# Reading replacements in a minibinder against a putative pre-16S rRNA nuclease

The target is a putative pre-16S rRNA nuclease from a Clostridiales bacterium.

Target sequence: MGEQNGRIIALDVGDVRVGVAVSDPTATIAQPLEVYKRVGYTPDCKYVLELSKRFSTDRVLLGLPLNMDGTRGMQAEKAMAFGKVLENAGLRVYYQDERMTTITAESILISGSVRREDRKLHVDKLAATVILEQWLASGQR

Starting binder sequence: HLSGAERASERMRRRELRHNRERLRALRKILENYERGPGPDGYPAQAEVSKEVIAEVEAEIRRLEQ

Computed backbone of the complex, before any changes:
Amino acid sequence: MGEQNGRIIALDVGDVRVGVAVSDPTATIAQPLEVYKRVGYTPDCKYVLELSKRFSTDRVLLGLPLNMDGTRGMQAEKAMAFGKVLENAGLRVYYQDERMTTITAESILISGSVRREDRKLHVDKLAATVILEQWLASGQR
Amino acid sequence: HLSGAERASERMRRRELRHNRERLRALRKILENYERGPGPDGYPAQAEVSKEVIAEVEAEIRRLEQ
């Protein structure tokens, strides 16, 4: 019962930017949304609360960038710290195991087919969309 | 007989393969969504970037399989 028909907001939280993806209302399709430039935990949290209001959902999914051996490194600790800020603000926070991968800006530049300075934004949105798609495929854990 | 270090290295390689294959599955699904029913907002740049990322993940999988 519960939340199976609500949207999920997925965040790929980096040091400088947050990639954002959102699901449809039935939590079936992952869609890219935007990239947010970080300011600090309090303004960043307000931005997420505004997303929650915009999409009428309190379900927020964070990528958890674990080391390949499953341990938490510095980036994973930072993601969990932000997750606690969001939980304290009243949001329901979930985590998707996103162990380190080789997808980088250099990989995208090899192709050269996207010439815009917007390439980083598309990669950031794609990363958030992958996080959400993996969550949806796992039976919404 | 594999050594302890060789077993650990092989376990890490298998974990990386599993994660890259899972990521590839997700990326292919995302590309299908972009191509099957993109809204008028246009997802052509996202689809193009997704194809490029897919090619890189495929190459990484091939490298790990060697």

All structures and outcomes here are a model's predictions, not measurements, and real binding may differ.

## 1. A26->G and E60->D

A26, in the binder's first helix, rests against target E133, while E60, in the second helix, only grazes target T102. Computed binding goes down sharply, and the mutant has no reliable placement on the target. Glycine may loosen the helix, but the two replacements cannot be separated here.

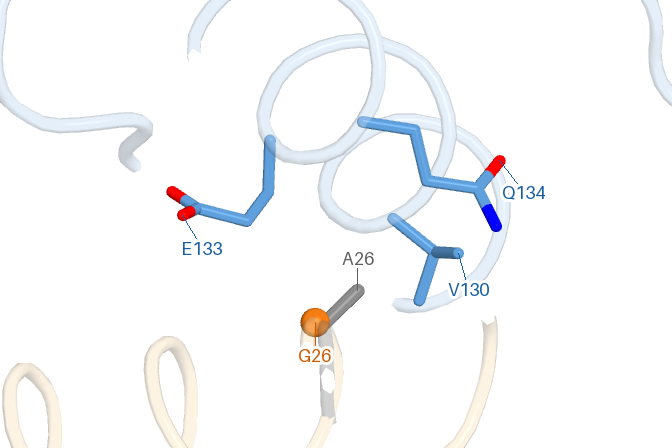
A26->G near target V130, E133 and Q134, overlaid on the earlier pose, with the old side chain gray, the new one orange and target residues blue. Only one of the repeated predictions is pictured each time, with dashes for its possible hydrogen bonds; only those that persist from model to model count as bonds in the text.

## 2. Y34->E

Binder Y34, in the first helix, lies against P32 on a target strand. The replacement brings a large predicted loss, with no trustworthy pose. Aromatic rings stack well on proline, and a charged glutamate probably cannot supply that flat surface.

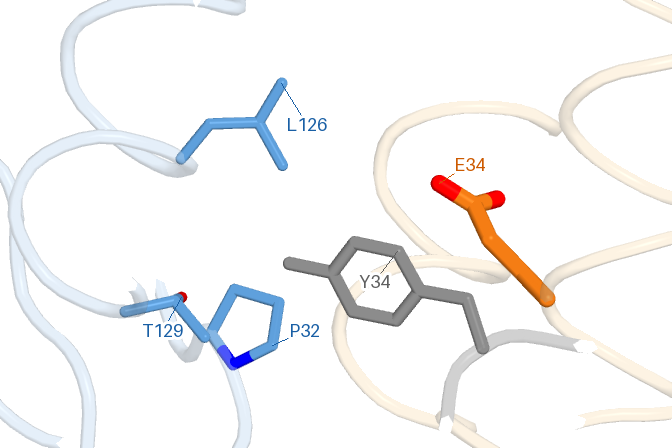
Y34->E beside target P32, L126 and T129.

## 3. Q46->Y and V49->F

In the binder's second helix, Q46 brushes target P32, H122 and K125, and V49 sits against target H122 and V123. This mutant ranks far lower, and its docking is uncertain. A ring may be too bulky for the space valine fills, though either replacement could be responsible.

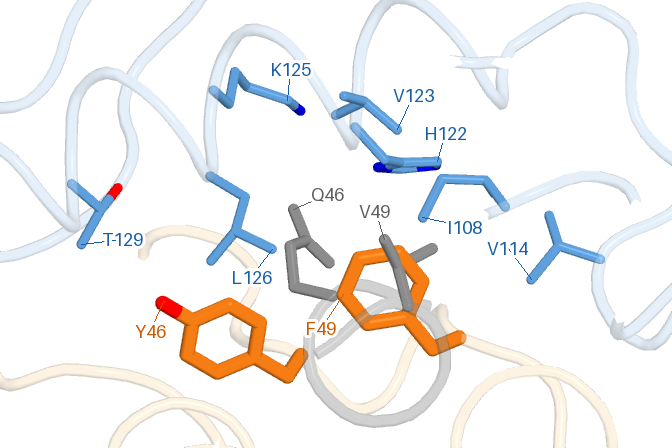
Q46->Y and V49->F overlaid on the earlier pose, near target H122, V123, K125 and L126.

## 4. E60->D

The binder's E60, which just reaches target T102, is now shortened alone. Predicted affinity is much lower, and no convincing pose emerges. So faint a contact does not explain this, although aspartate is less suited to helices. This replacement could account for the first mutant's loss, leaving A26->G unjudged.

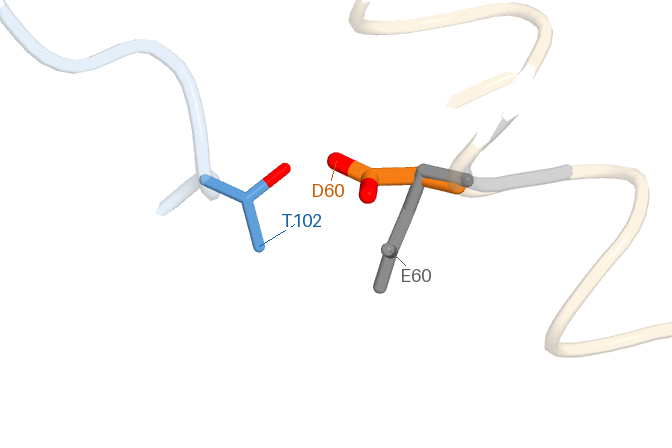
E60->D near target T102, overlaid on the earlier pose.

## 5. A26->V and E52->D

Binder A26 touches target E133, and E52, in the second helix, hydrogen-bonds to S113 in a target loop. The pair is expected to hurt badly, leaving the binder's position unresolved. Aspartate might fall short of the serine, or branched valine might crowd E133.

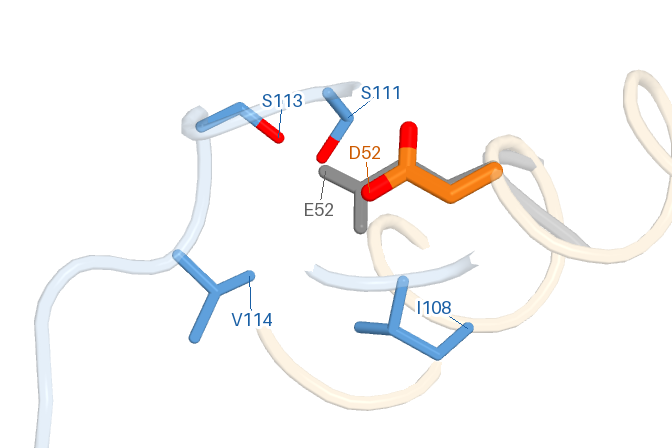
E52->D overlaid on the earlier pose, near target S111, S113 and V114.

## 6. V53->A

V53, in the binder's second helix, meets target I108 and L126. Trimming it sends computed binding steeply down, without a dependable pose. Alanine likely leaves a gap between these nonpolar side chains, suggesting that the site needs a close fit.

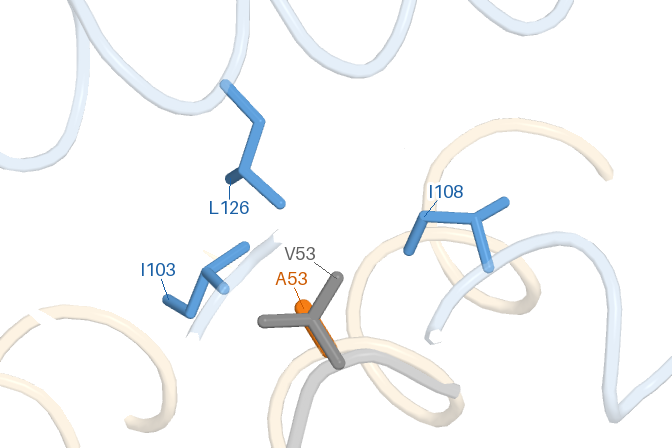
V53->A overlaid on the earlier pose, with target I103, I108 and L126.

## 7. V53->L and E56->F

Both binder side chains grow: V53, against target I108 and L126, and E56, one turn along and against target S107. The result is a large predicted loss, and the model cannot settle on a complex. Crowding is plausible at either position.

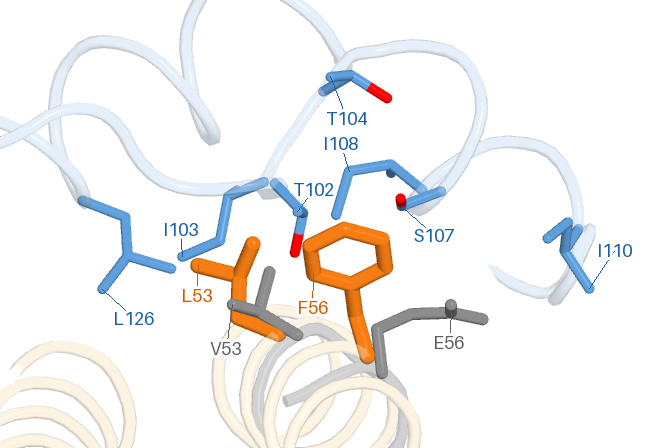
V53->L and E56->F overlaid on the earlier pose, near target I103, S107, I108 and L126.

## 8. E48->Y and S50->V

In the binder's second helix, E48 has no lasting contact with the target, and S50 skims target L126. The mutant ranks much lower and lacks a credible pose. These sparse contacts offer little explanation, and neither replacement can be singled out.

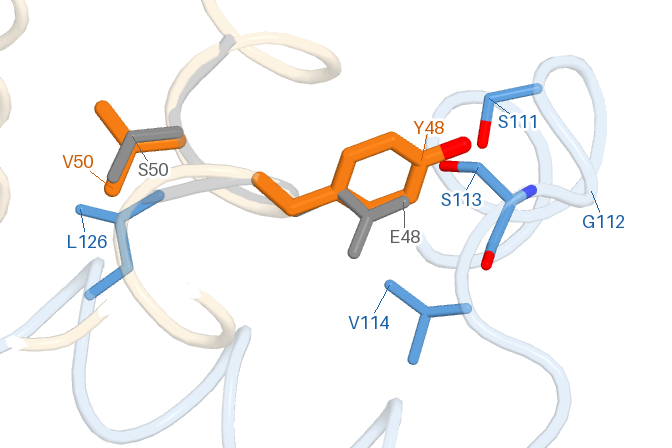
E48->Y and S50->V overlaid on the earlier pose, near target S113, V114 and L126.

## 9. N33->Q

N33, late in the binder's first helix, touches I29 in a target loop. Predicted affinity is far lower with glutamine, and the placement becomes unreliable. The amide is retained, so the extra length may be what fits poorly.

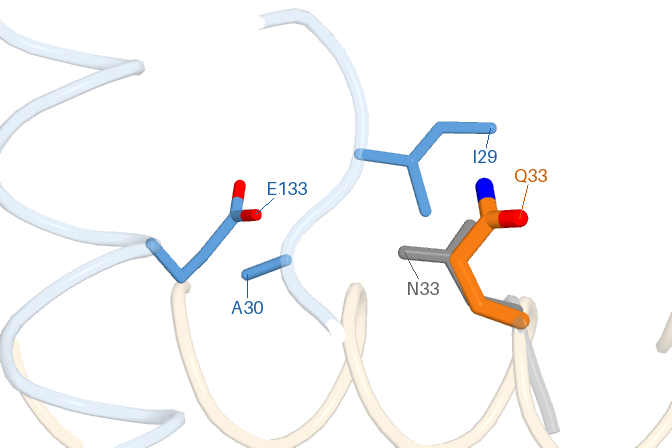
N33->Q overlaid on the earlier pose, near target I29, A30 and E133.

## 10. E48->V

This mutant changes only binder E48, which makes no persistent target contact. Computed binding goes down heavily, again with no secure pose. The contacts do not say why. Both mutants at this position remove a charged, helix-friendly residue, so the effect may be indirect.

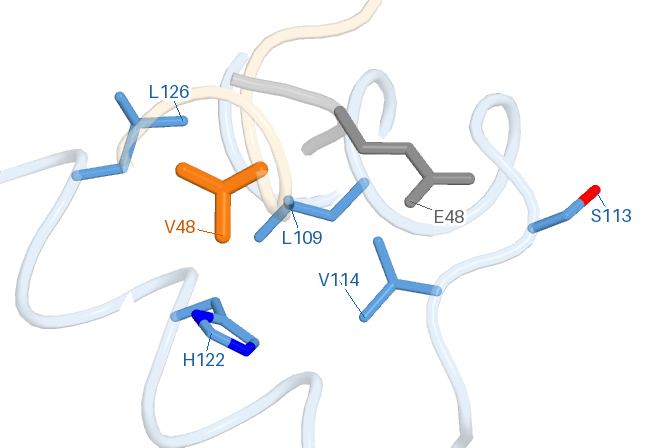
E48->V with target S113, V114 and H122.

## 11. Q46->F

Binder Q46 makes only glancing contact with target P32, H122 and K125. Phenylalanine gives a clear predicted gain, and this mutant becomes the best design so far.

F46 nestles against all of those residues and also reaches target L126, while binder Y43 loses its contact with P32. The ring probably fills an underused hollow between the target's strand and helix. The earlier loss with Q46->Y may therefore reflect its partner V49->F or the tyrosine hydroxyl.

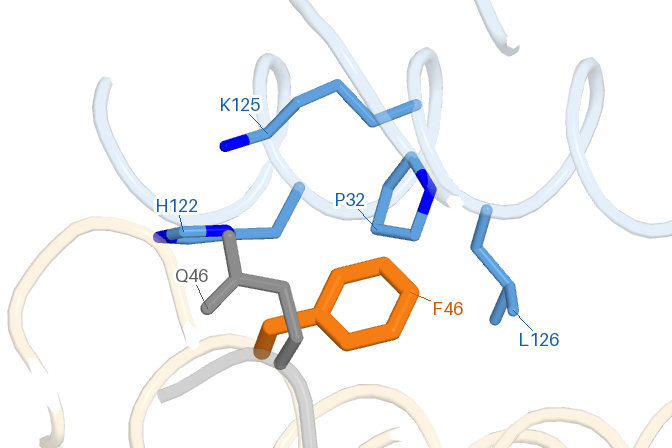
Q46->F among target P32, H122, K125 and L126.

## 12. Y34->R and E56->Q

In the best design so far, which carries F46, binder Y34 contacts target P32 and binder E56 contacts target I103. Replacing both is expected to hurt greatly, and no pose is well supported. Losing the ring at 34 would fit the Y34->E result, but removing the charge at 56 may also matter.

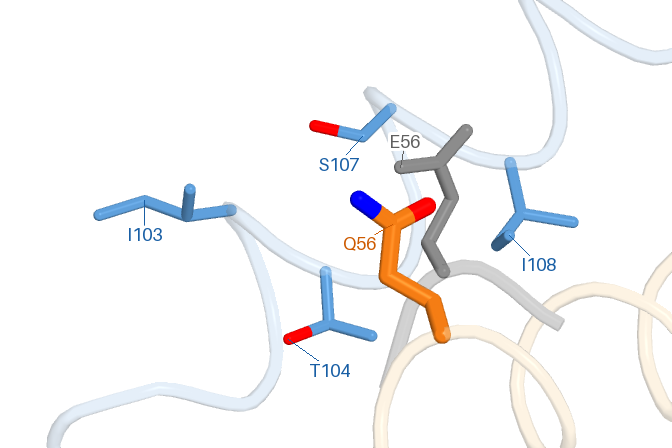
E56->Q near target I103, T104, S107 and I108.

## 13. E16->V and R23->M

In the binder's first helix, E16 leans on target M68, and R23 hydrogen-bonds to the backbone of target R99. Predicted affinity is about the same, so neither replacement is kept.

V16 still touches M68, M23 exchanges the hydrogen bond for contact with target I103, and binder V53 regains target I108. The new nonpolar contacts may roughly offset the lost bond.

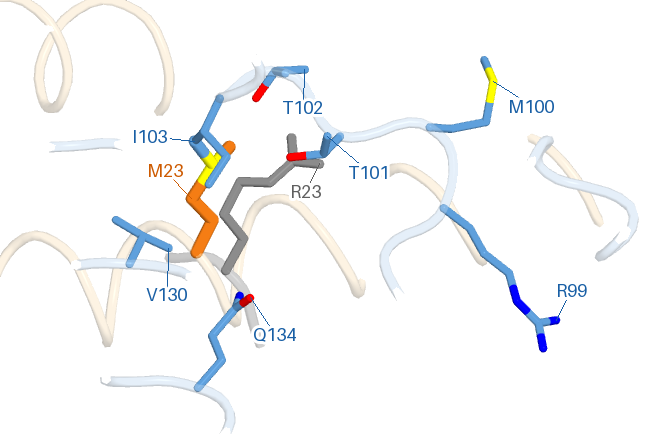
R23->M near target R99, M100, I103 and V130.

## 14. V53->L

Binder V53, now resting on target L126, is enlarged on its own. The mutant ranks far below the best design so far and cannot be placed with confidence. With both alanine and leucine faring poorly, the site appears to select for valine's size and shape. Leucine could also have sufficed for the loss in mutant 7.

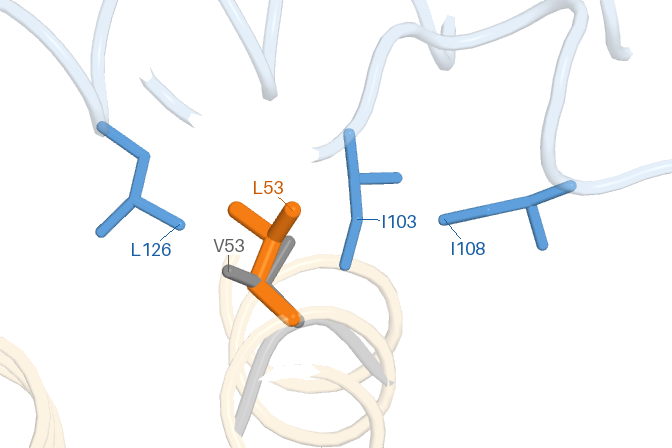
V53->L overlaid on the earlier pose, with target I103, I108 and L126.

## 15. R23->L and A45->E

Binder R23 hydrogen-bonds to the target's R99 backbone, and A45, in the second helix, touches target H122. Computed binding goes up clearly, and both replacements join F46 in the best design so far.

L23 gives up the hydrogen bond and settles against target M100, I103 and V130, while E45 maintains contact with H122. Leucine may cover this nonpolar patch more fully than methionine did, and glutamate may suit the basic surface around H122. Neither is tested alone, so the gain belongs to the pair.

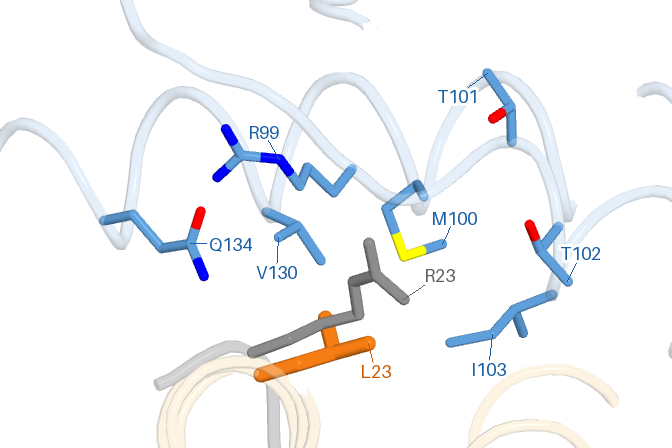
R23->L near target R99, M100, I103 and V130.

## 16. E22->Q and P40->L

E22, in the binder's first helix, grazes target Q134, and P40, in the binder's connecting loop, lies against target L33. Computed binding hardly moves, and the pair is not carried forward.

Q22 grazes Q134 as before, L40 finds no stable contact, and binder L23 loses target M100. The contacts given up seem individually dispensable.

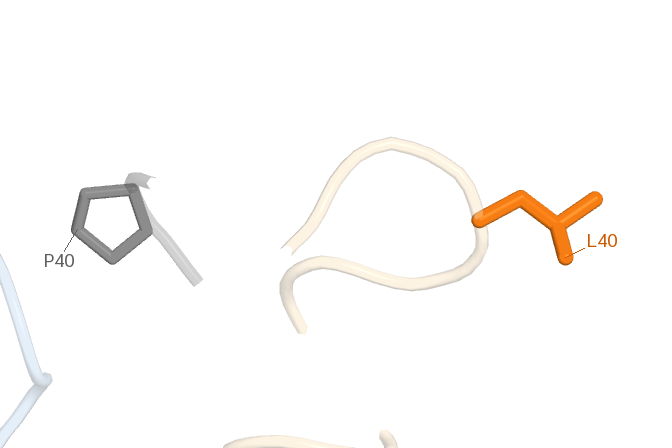
P40->L, with the old binder laid onto the new pose and no target residue close enough to draw.

## 17. K29->R

K29, in the binder's first helix, lies against target E133 and forms a salt bridge with it. The arginine mutant ranks about level, so lysine stays. R29 preserves both interactions, though binder L23 again loses target M100. Either long, positive side chain appears to serve.

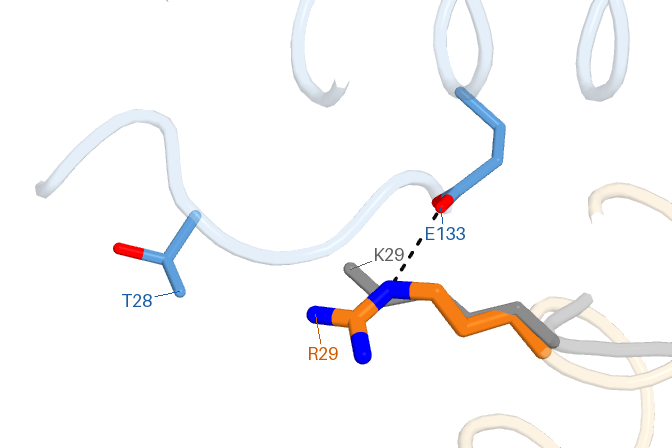
K29->R with target T28 and E133.

## 18. K29->R and Y43->D

Binder K29 pairs with target E133, while Y43, in the binder's loop, makes only slight contact with target H122. There is no appreciable predicted gain or loss, and the best design so far stands.

R29 keeps the salt bridge. D43 sits against H122, hydrogen-bonds to it and forms a salt bridge with target K125. Such polar bonds may barely repay the cost of displacing water.

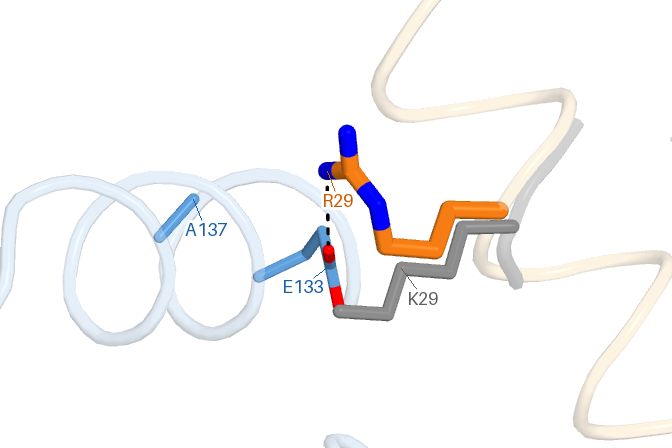
K29->R with target E133 and A137.

## The best design overall

Mutant 15 is the overall best, carrying R23->L, A45->E and Q46->F. Its predicted affinity is far higher than the starting design's, and its modelled interface is confident.

Final binder sequence: HLSGAERASERMRRRELRHNRELLRALRKILENYERGPGPDGYPEFAEVSKEVIAEVEAEIRRLEQ

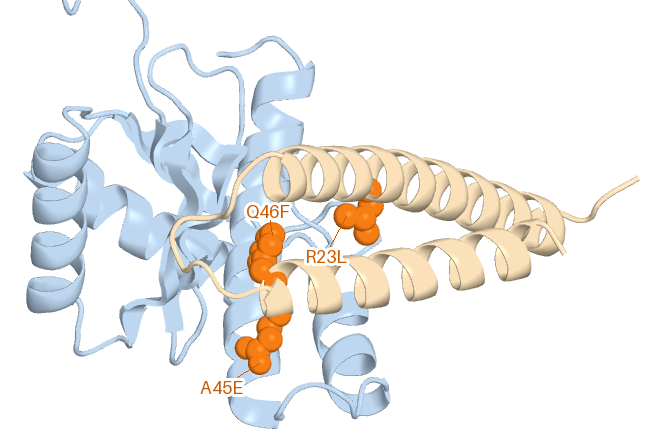
The whole final complex, with the target pale blue, the binder pale orange and side chains that differ from the start as orange spheres.

## What this target wants from a binder

The predictions favor a closely fitted nonpolar core against the target helix bearing H122, L126 and V130. The clearest single gain is phenylalanine at binder 46, between that helix and target P32. Binder L27, I30, V49 and V53 cover the same helix, and Y34 supplies a ring against P32. Leucine at 23 reaches target M100, I103 and V130, and is favored together with glutamate at 45.

Around this core, the favored design uses complementary polar groups. Binder K29 pairs with target E133, where arginine does about as well, and binder D41 pairs with target K125. Binder R15 and H19 hydrogen-bond to the backbone of target M68 and R99, respectively. Adding polar bonds through binder 43 brings no predicted benefit.

The predictions argue against shrinking or enlarging binder V53, putting a charged residue in place of Y34, or lengthening N33. They also disfavor E48->V and E60->D, so a residue with little target contact is not necessarily free to change.